Antibody side chains against a BadM/Rrf2 family regulator

We start with an antibody Fv, modelled against a BadM/Rrf2 family transcriptional regulator from Acidobacteriota. Every structure and outcome here is computed, and none is measured in a laboratory.

The target: MNSRFSTAVHILTLLASTPQERLTSEFIAASVGTNPVVIRRQLALLRQANLVSSKGARGGGWELARDPARITLKQVRTALGVEAAFRMHRNEPHPNCSVGQGIRGVLENVYEEVEKSVMRSLAHWTIADMLKRIEPSS

The starting design: VH: EVQLVESGGGLVQPGGSLRLSCAASGFTLSKYPMHWVRQAPGKGLEWVGALTILGIPAYNSNLKSRFTISRDTSKNTVYLQMNSLRAEDTAVYYCARLLTEQKKELKDYWGQGTLVTVSS VL: DIQMTQSPSSLSASVGDRVTITCRASESVDDRLSWYQQKPGKAPKLLIYNANNLYSGVPSRFSGSGSGTDFTLTISSLQPEDFATYYCKQYLLLQSTFGQGTKVEIK

In silico complex, binder last:
């Protein structure tokens, strides 16, 4: 996992917090604590995935392209192309080592199952859930 | 029934400070963006600022260094803190919960306003 | 900031007249424009939202048109209760701006 995912979730949650108005990349950057160039790069990826939209002169402001209850964290992770949590080591097994030849296949299966589990978990969370859990109850 | 009631207005000397309150009833304040709008005597409407649903403020760029918007969700109340007051800040101050299509809340609500007078 | 310019600043008209008020934005606000009516000593009342949608309870003699930078409020047949000041407001961005207002006086 990397900060790109948490930054994108932060951006989308901010956009959900103003359901009528658009937000500028400058306003978003101030809230996230980074510069607007980083925010615009993230917004471009999210726009490509149809999660946000921008209209008007000079790309004036950003809004959600979908109901926040229909934006899952799985969709956000997919939009960003976040790499898998685990990778095979780069070392080539010795040709005559039977454990080395077999362990690659076994670990690849384990890593695939972990990745599937991550994606299933993220599919159960939405941007609306994020907004609700930040707001205090009355 | 939704109601917004501003209070805390009055006479204050230049350079002074004043905190306005907007008490909300009939809805949970933290679920909606909230706005402050002012009107100087005989003049037009001027947007002062707003809070997002997350309680993050935005301000009129001409006013932001002197004014702070906040809320207390336990009291269902929005505040406008005004510092370094000037004669041109003399106005009626309104709070508002504005119409929002995305939430299907097709109603626009304004308080009655509270008068702030900045005078020697 | 997006500047909103209303025209005219004031007008006088007779009951039954058609009244037209214009509002120009310094840059496109798409359809994110509302019209308000304000009578002395009262809070503003919403008339039109999204440029051309009539707010609930507003008489059908009020209508709005336009998109982008140029917008119009029309009162098709002015009534005595329409004496008021009218404001446009853009809400494309969280930082909203109002026009300077148009005072409508009944002859």
């Amino acid at each position: 996992m990397n900060s790109r995912f948490s930054t994108a979730v932060h951006i989308l949650t901010l956009l959900a917090s103003t359901p009528q108005e658009r937000l500028t990349s400058e306003f978003i950057a101030a809230s996230v604590g980074t510069n607007p160039v980083v925010i615009r790069r993230q917004l471009a990826l999210l726009r490509q995935a149809n999660l946000v939209s921008s209209k008007g002169a000079r790309g004036g402001g950003w809004e959600l392209a979908r109901d926040p209850a229909r934006i899952t964290l799985k969709q956000v992770r997919t939009a960003l192309g976040v790499e898998a949590a685990f990778r095979m080591h780069r070392n080539e097994p010795h040709p005559n080592c039977s454990v080395g030849q077999g362990i690659r296949g076994v670990l690849e299966n384990v890593y695939e199952e972990v990745e599937k589990s991550v994606m299933r978990s993220l599919a159960h969370w939405t941007i609306a859930d994020m907004l609700k859990r930040i707001e205090p109850s009355s | 029934e939704v109601q917004l009631v501003e209070s805390g207005g009055g006479l204050v000397q230049p350079g002074g400070s004043l905190r306005l309150s907007c008490a909300a009833s009939g809805f949970t304040l933290s679920k909606y963006p909230m706005h402050w709008v002012r009107q100087a005597p005989g003049k037009g409407l001027e947007w002062v600022g707003a809070l997002t649903i997350l309680g993050i403020p935005a301000y009129n760029s001409n006013l932001k260094s002197r004014f702070t918007i906040s809320r207390d969700t336990s009291k269902n109340t929005v505040y406008l803190q005004m510092n370094s007051l000037r004669a041109e800040d003399t106005a009626v101050y309104y709070c508002a919960r504005l119409l929002t299509e995305q939430k299907k809340e097709l109603k626009d609500y304004w308080g009655q306003g509270t008068l702030v007078t900045v005078s020697s | 900031d997006i500047q909103m310019t209303q025209s005219p600043s004031s007008l006088s008209a007779s009951v039954g007249d058609r009244v037209t008020i214009t509002c120009r934005a310094s840059e496109s606000v798409d359809d994110r424009l509302s019209w308000y009516q304000q009578k002395p000593g009262k809070a503003p009342k919403l008339l039109i939202y999204n440029a051309n949608n009539l707010y609930s309870g507003v008489p059908s003699r009020f209508s709005g048109s336009g998109s982008g930078t140029d917008f119009t409020l029309t009162i098709s047949s002015l009534q005595p209760e329409d004496f008021a000041t009218y404001y446009c407001k853009q809400y494309l961005l969280l930082q909203s701006t109002f026009g300077q207002g148009t005072k409508v006086e009944i002859k």

Numbering runs sequentially along each chain, rather than by an antibody scheme. Binder residues carry VH or VL, and all others belong to the target.

The Fv sits over a target loop running from Thr18 to Thr24. CDR-H3 rests on Pro19 and Gln20, while CDR-L3 lies along the loop and forms backbone hydrogen bonds with Arg22. On one side, CDR-H2 meets a helical surface that includes Leu14, Ser17, Phe27, Leu131 and Ile134. On the other, CDR-L1 makes salt bridges to Arg22 and Glu63. We compare each mutant with the parent, meaning the best design so far.

Mutant 1. With tyrosine in place of VL Leu94, the predicted outcome is a large loss of affinity. This CDR-L3 leucine nestles against Thr18, Glu21, Leu23 and Phe27, and its backbone hydrogen-bonds to Arg22. The mutant yields no reliable pose, so we can only infer that a long, rigid ring fits this niche badly.

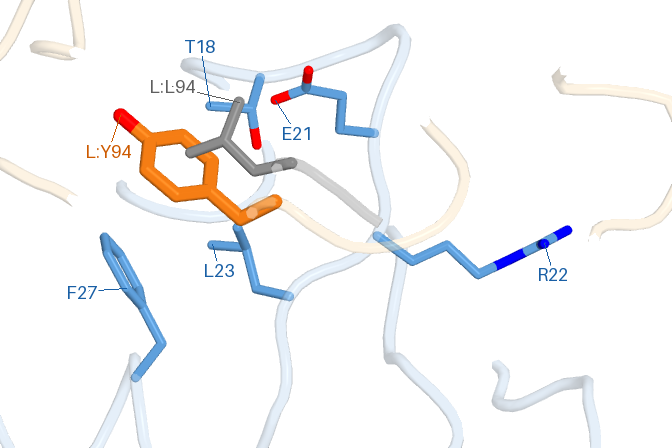
Tyrosine (orange) in place of VL Leu94 (gray), with the target's Thr18, Glu21, Arg22, Leu23 and Phe27 in blue. Here and below, any dashes link polar atoms that lie close in one sampled model; the description keeps to bonds found in a majority of the models.

Mutant 2. Proline in place of VL Leu92 is expected to weaken the complex greatly. The leucine lies against Arg22, and their backbones share a hydrogen bond. Proline has no amide hydrogen and restricts the backbone, either of which could upset that pairing, though we have no trustworthy pose to check.

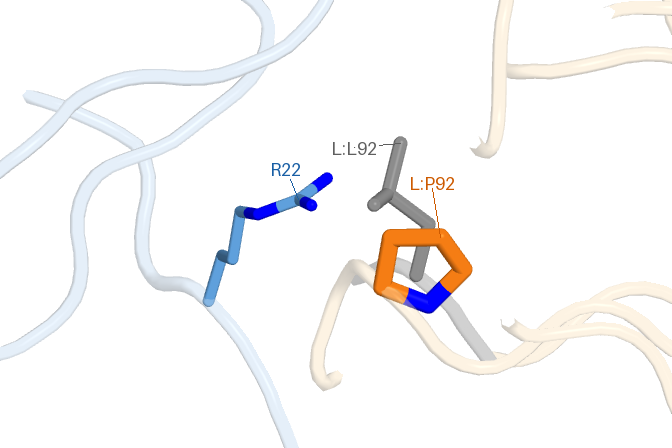
Proline in place of VL Leu92, beside the target's Arg22.

Mutant 3. Against the parent, the mutant with phenylalanine in place of VL Tyr91 loses heavily on predicted affinity. The tyrosine, also in CDR-L3, rests on Gln20, and the mutant cannot be placed with confidence. Only a hydroxyl is removed, and it has no evident hydrogen bond to the target, so the contacts leave this loss unexplained.

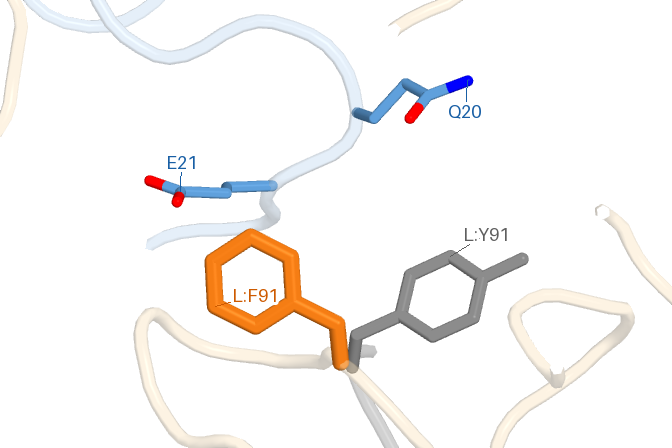
Phenylalanine in place of VL Tyr91, with the target's Gln20 and Glu21.

Mutant 4. Tryptophan in place of VL Leu93 is predicted to make the Fv bind worse. The leucine leans on Arg22, between two neighbours that hydrogen-bond to that same residue. With tryptophan the pose is uncertain, and a plausible reading is that the indole has the wrong shape for this stretch.

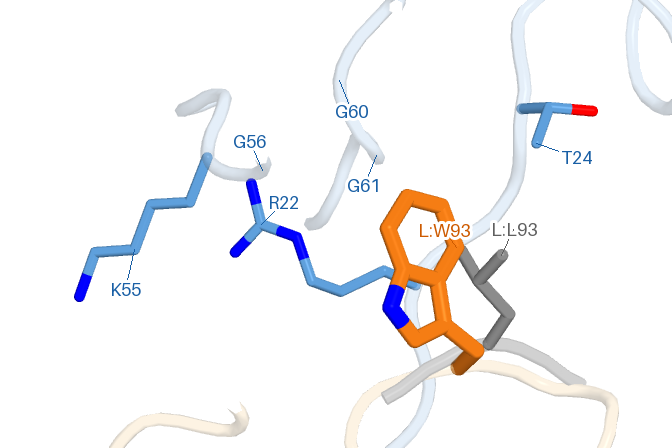
Tryptophan in place of VL Leu93, with the target's Arg22, Thr24, Lys55, Gly56, Gly60 and Gly61.

Mutant 5. For methionine in place of VH Ile56, the prediction is a large drop in affinity. Here we are in CDR-H2, where the isoleucine sits against the ring of Phe27. No dependable pose emerges for the mutant. Both side chains are hydrophobic, so the difference may lie in isoleucine's compact, branched shape.

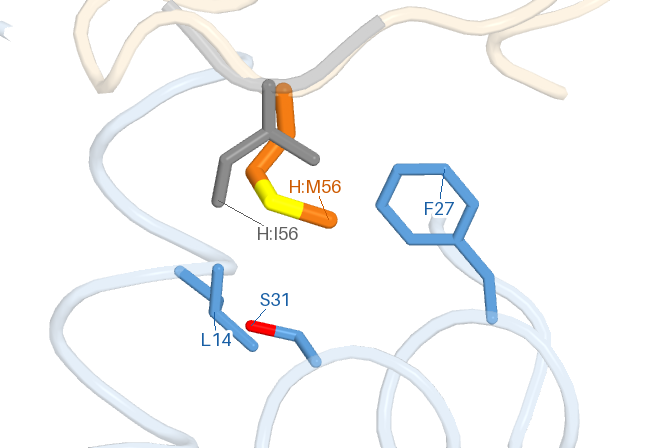
Methionine in place of VH Ile56, with the target's Leu14, Phe27 and Ser31.

Mutant 6. We expect valine in place of VH Ile53 to leave the complex much weaker. The isoleucine touches Ser17, Pro19 and Leu131, and makes a backbone hydrogen bond to Ser17. Valine keeps the branch but is one carbon shorter, and its pose is unresolved. That extra reach may be needed to span helix and loop.

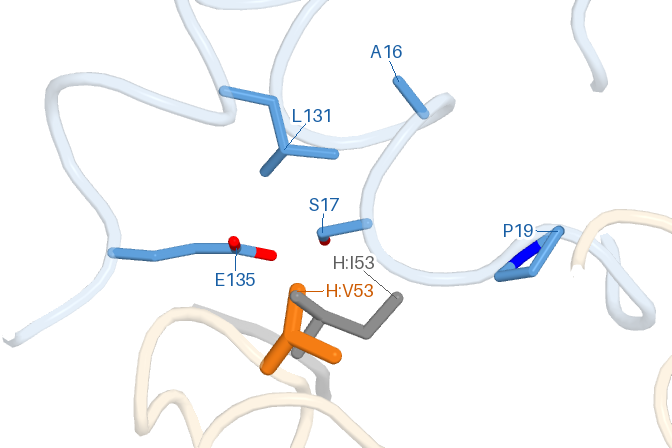
Valine in place of VH Ile53, with the target's Ala16, Ser17, Pro19, Leu131 and Glu135.

Mutant 7. The mutant with valine in place of VH Leu54 falls far behind the parent in predicted affinity. The leucine occupies a largely hydrophobic hollow between helices, formed by Thr13, Leu14, Ser17, Leu131 and Ile134. We get no convincing pose with valine, which is probably too short to fill it.

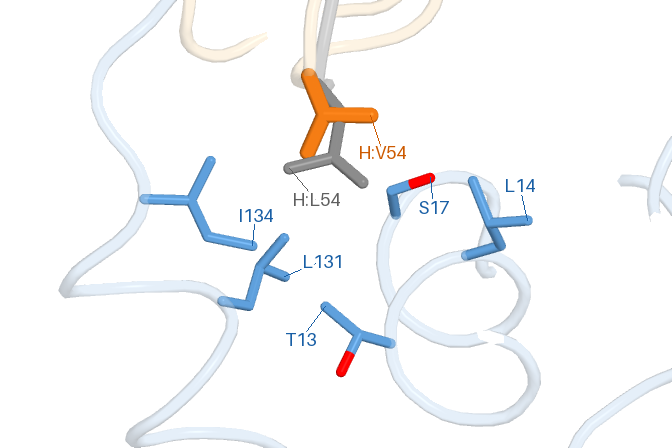
Valine in place of VH Leu54, with the target's Thr13, Leu14, Ser17, Leu131 and Ile134.

Mutant 8. Leucine in place of VH Gln102 makes for worse predicted binding. The glutamine, in CDR-H3, touches Pro19, and leucine keeps that contact while adding Ser17. But VH Pro33 and VH Ile53 come away from Pro19, and VH Thr52 from Ser17. The new packing seems to come at its neighbours' expense.

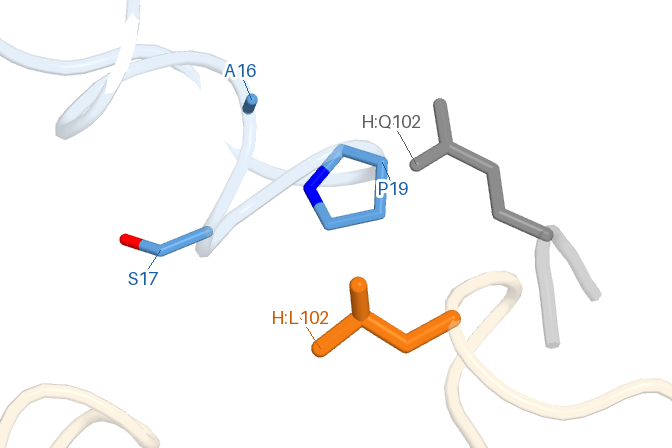
Leucine in place of VH Gln102, with the target's Ala16, Ser17 and Pro19, the old binder laid onto the new pose.

Mutant 9. With isoleucine in place of VH Thr100, the predicted outcome is a large gain of affinity. This CDR-H3 threonine touches Pro19 and Gln20. Isoleucine touches only Pro19, from which VH Pro33 and VH Gln102 withdraw, so added contacts cannot explain the gain. Perhaps the nonpolar proline ring prefers a hydrocarbon partner to one bearing a hydroxyl. We carry this change forward into a new parent.

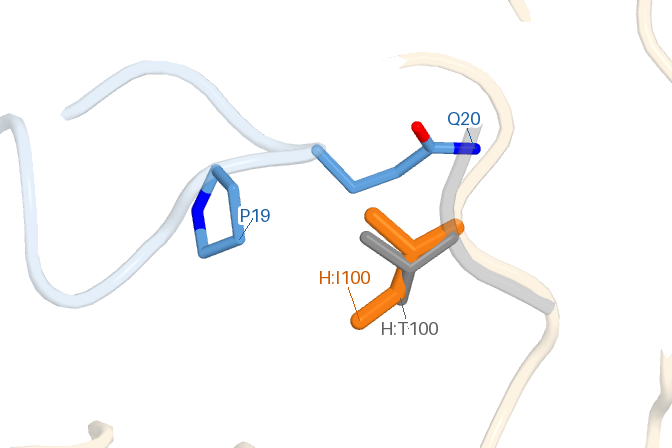
Isoleucine in place of VH Thr100, with the target's Pro19 and Gln20.

Mutant 10. Alanine in place of VH Pro33 is expected to weaken the complex. This CDR-H1 proline now only grazes Ser17 and Pro19, and alanine makes no lasting contact. VH Thr73 gains a hydrogen bond to Ser138, and VH Gln102 returns to Pro19. However, VH Thr52 leaves Ser17, and VH Ile53 loses both its hydrogen bond to Ser17 and its packing on Pro19. The proline may therefore help hold CDR-H2 in position.

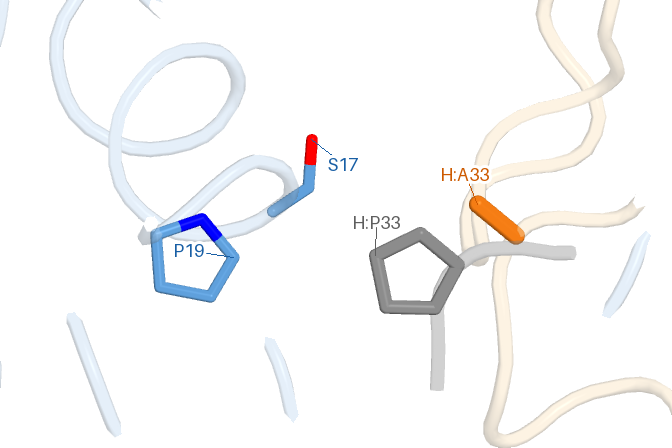
Alanine in place of VH Pro33, with the target's Ser17 and Pro19.

Mutant 11. Against the parent, the mutant with aspartate in place of VH Ser30 roughly ties on predicted affinity. The serine, in CDR-H1, just brushes Glu135, and aspartate has no persistent partner on the target. This position seems too peripheral for the added negative charge to matter much. We keep the parent.

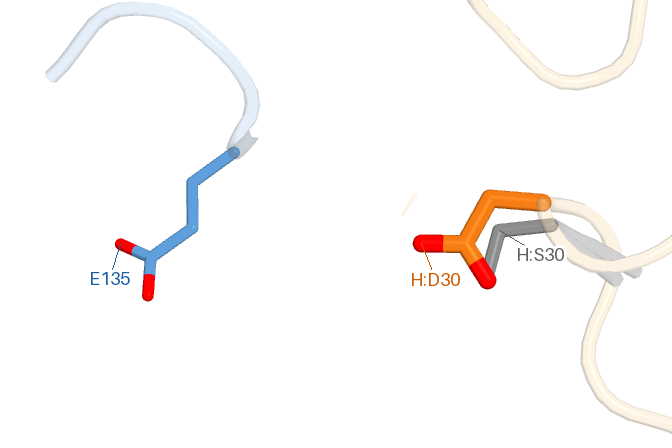
Aspartate in place of VH Ser30, with the target's Glu135.

Mutant 12. Tyrosine in place of VH Leu54 is predicted to make the Fv bind far worse. The ring keeps leucine's contacts with Leu14 and Ile134, but gives up Thr13, Ser17 and Leu131, and the pose shifts. VH Glu101 and VL Arg32 lose hydrogen bonds to Gln20, and VH Thr73 leaves Pro136. Where valine seems too small for the hollow, tyrosine seems too large.

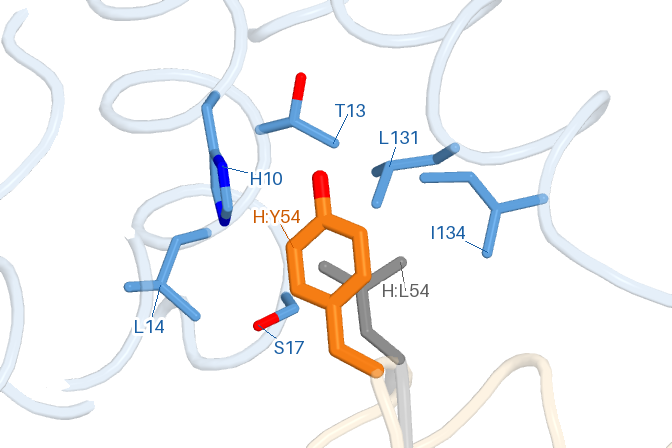
Tyrosine in place of VH Leu54, with the target's His10, Thr13, Leu14, Ser17, Leu131 and Ile134.

Mutant 13. For tyrosine in place of VL Arg32, the prediction is a gain of affinity. This CDR-L1 arginine has a salt bridge to Glu63 and a hydrogen bond to the Gln20 backbone, but sits close to the equally positive Arg22. Tyrosine trades these for packing against Arg22 and Lys55. Hydrogen bonds appear from VH Glu101 to Gln20, VL Asp30 to the Gly56 backbone, and the VL Tyr91 backbone to Arg22. Meanwhile VH Leu99 loses its backbone hydrogen bond to Gln20, VH Lys103 leaves Pro19, and VH Thr73 leaves Pro136. A neutral ring probably suits these basic neighbours, relieving repulsion and lying along their long side chains. This mutant becomes the parent, keeping VH Ile100.

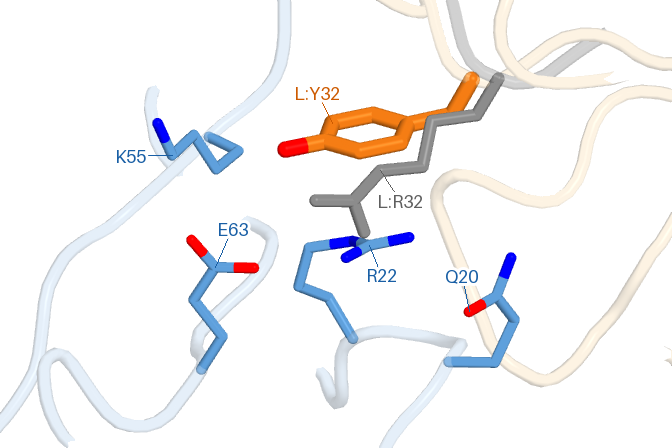
Tyrosine in place of VL Arg32, with the target's Gln20, Arg22, Lys55 and Glu63.

Mutant 14. We expect arginine in place of VH Ala58 to weaken the complex severely. In the parent, this small CDR-H2 residue sits against Phe27. The mutant has no reliable pose, but a long, charged side chain may well find too little room beside that ring.

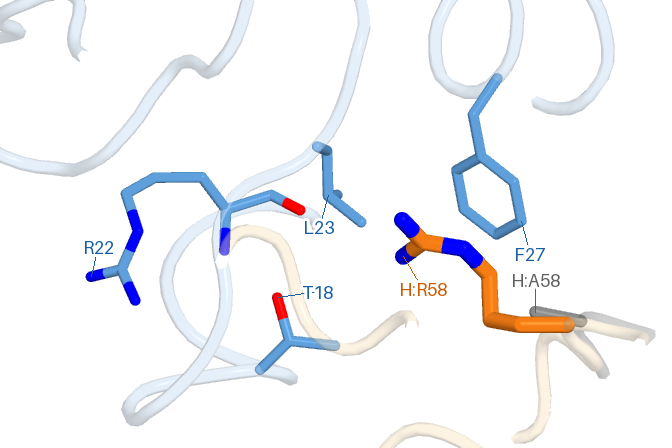
Arginine in place of VH Ala58, with the target's Thr18, Arg22, Leu23 and Phe27, the mutant laid onto the parent's pose.

Mutant 15. The mutant with methionine in place of VL Leu93 trails the parent badly in predicted affinity. Leucine now touches Arg22 and Thr24, and methionine adds Leu23 and Gly61. VH Ile100 also reaches Gln20, and VH Lys103 reaches Pro19. Yet VL Tyr32 loses Lys55, and VL Leu92 loses Gly56. As with tryptophan, a side chain longer than leucine may disturb how VL sits, although the contacts hardly account for so large a loss.

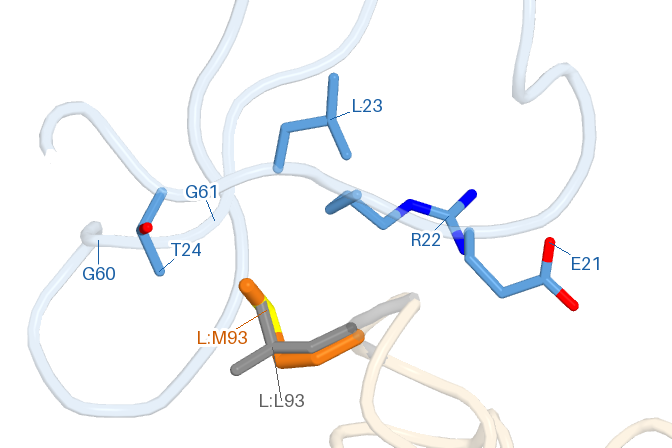
Methionine in place of VL Leu93, with the target's Glu21, Arg22, Leu23, Thr24, Gly60 and Gly61.

Mutant 16. Isoleucine in place of VH Leu99 makes little difference to predicted binding. Both versions of this CDR-H3 residue only skim Gln20, so moving the branch point presumably alters little at the interface. The parent stays.

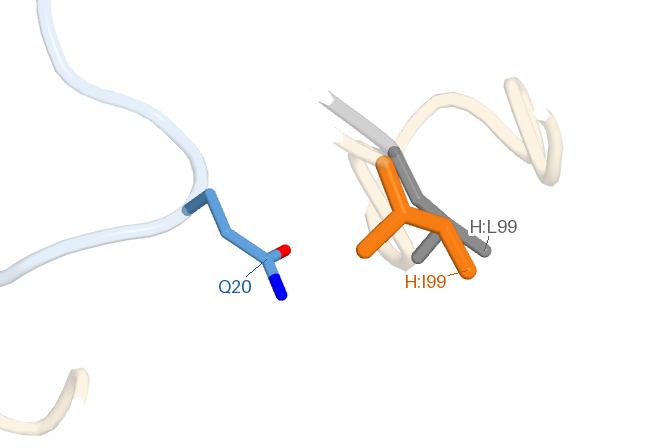
Isoleucine in place of VH Leu99, with the target's Gln20.

Mutant 17. With lysine in place of VH Leu54, the predicted outcome is a large loss of affinity. Leucine still fills the hollow lined by Thr13, Leu14, Ser17, Leu131 and Ile134, whereas the mutant cannot be placed reliably. Lysine would bring a charge into mostly nonpolar surroundings. Taken with valine and tyrosine, this suggests a site selective for both size and hydrophobicity.

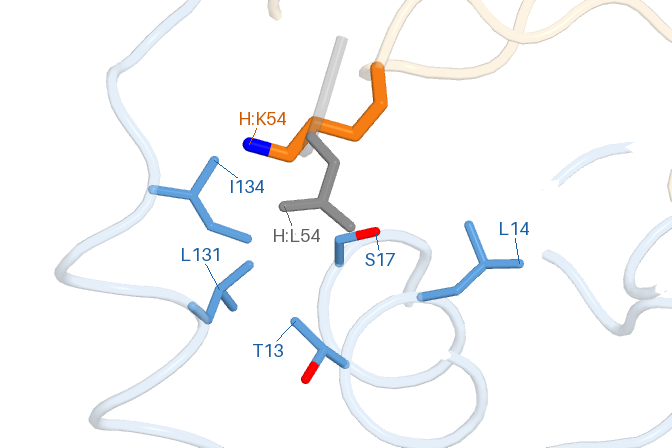
Lysine in place of VH Leu54, with the target's Thr13, Leu14, Ser17, Leu131 and Ile134.

Our best design is mutant 13, with isoleucine in place of VH Thr100 and tyrosine in place of VL Arg32. Its interface is modelled with confidence, and it is predicted to bind far better than the starting design.

The final design: VH: EVQLVESGGGLVQPGGSLRLSCAASGFTLSKYPMHWVRQAPGKGLEWVGALTILGIPAYNSNLKSRFTISRDTSKNTVYLQMNSLRAEDTAVYYCARLLIEQKKELKDYWGQGTLVTVSS VL: DIQMTQSPSSLSASVGDRVTITCRASESVDDYLSWYQQKPGKAPKLLIYNANNLYSGVPSRFSGSGSGTDFTLTISSLQPEDFATYYCKQYLLLQSTFGQGTKVEIK

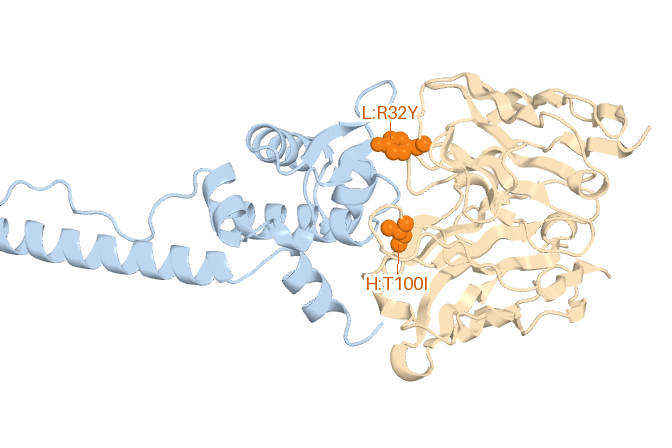
The whole final complex, with the target in pale blue, the binder in pale orange and the side chains that differ from the start as orange spheres.

So what does this target want? On its helical surface, the predictions favor closely fitted aliphatic side chains: VH Leu54 in the hollow, VH Ile53 across Ser17, Pro19 and Leu131, and VH Ile56 and the small VH Ala58 against Phe27. They also favor keeping VH Pro33, apparently as support for CDR-H2.

Along the target loop, they favor hydrophobic VH Ile100 on Pro19, polar VH Glu101 and VH Gln102 left as they are, and neutral, aromatic VL Tyr32 against Arg22 and Lys55. CDR-L3 does best with VL Tyr91 and VL Leu92, Leu93 and Leu94, its backbone hydrogen-bonded to Arg22. At the margins, VH Ser30 and VH Leu99 each tolerate the one change tried.

The predictions argue against shortening or enlarging the fitted side chains, putting proline into the CDR-L3 backbone pairing, and bringing positive charge into the hollow or next to Phe27 or Arg22. Here they favor a side chain that fits among its neighbours over one that simply touches more of the target.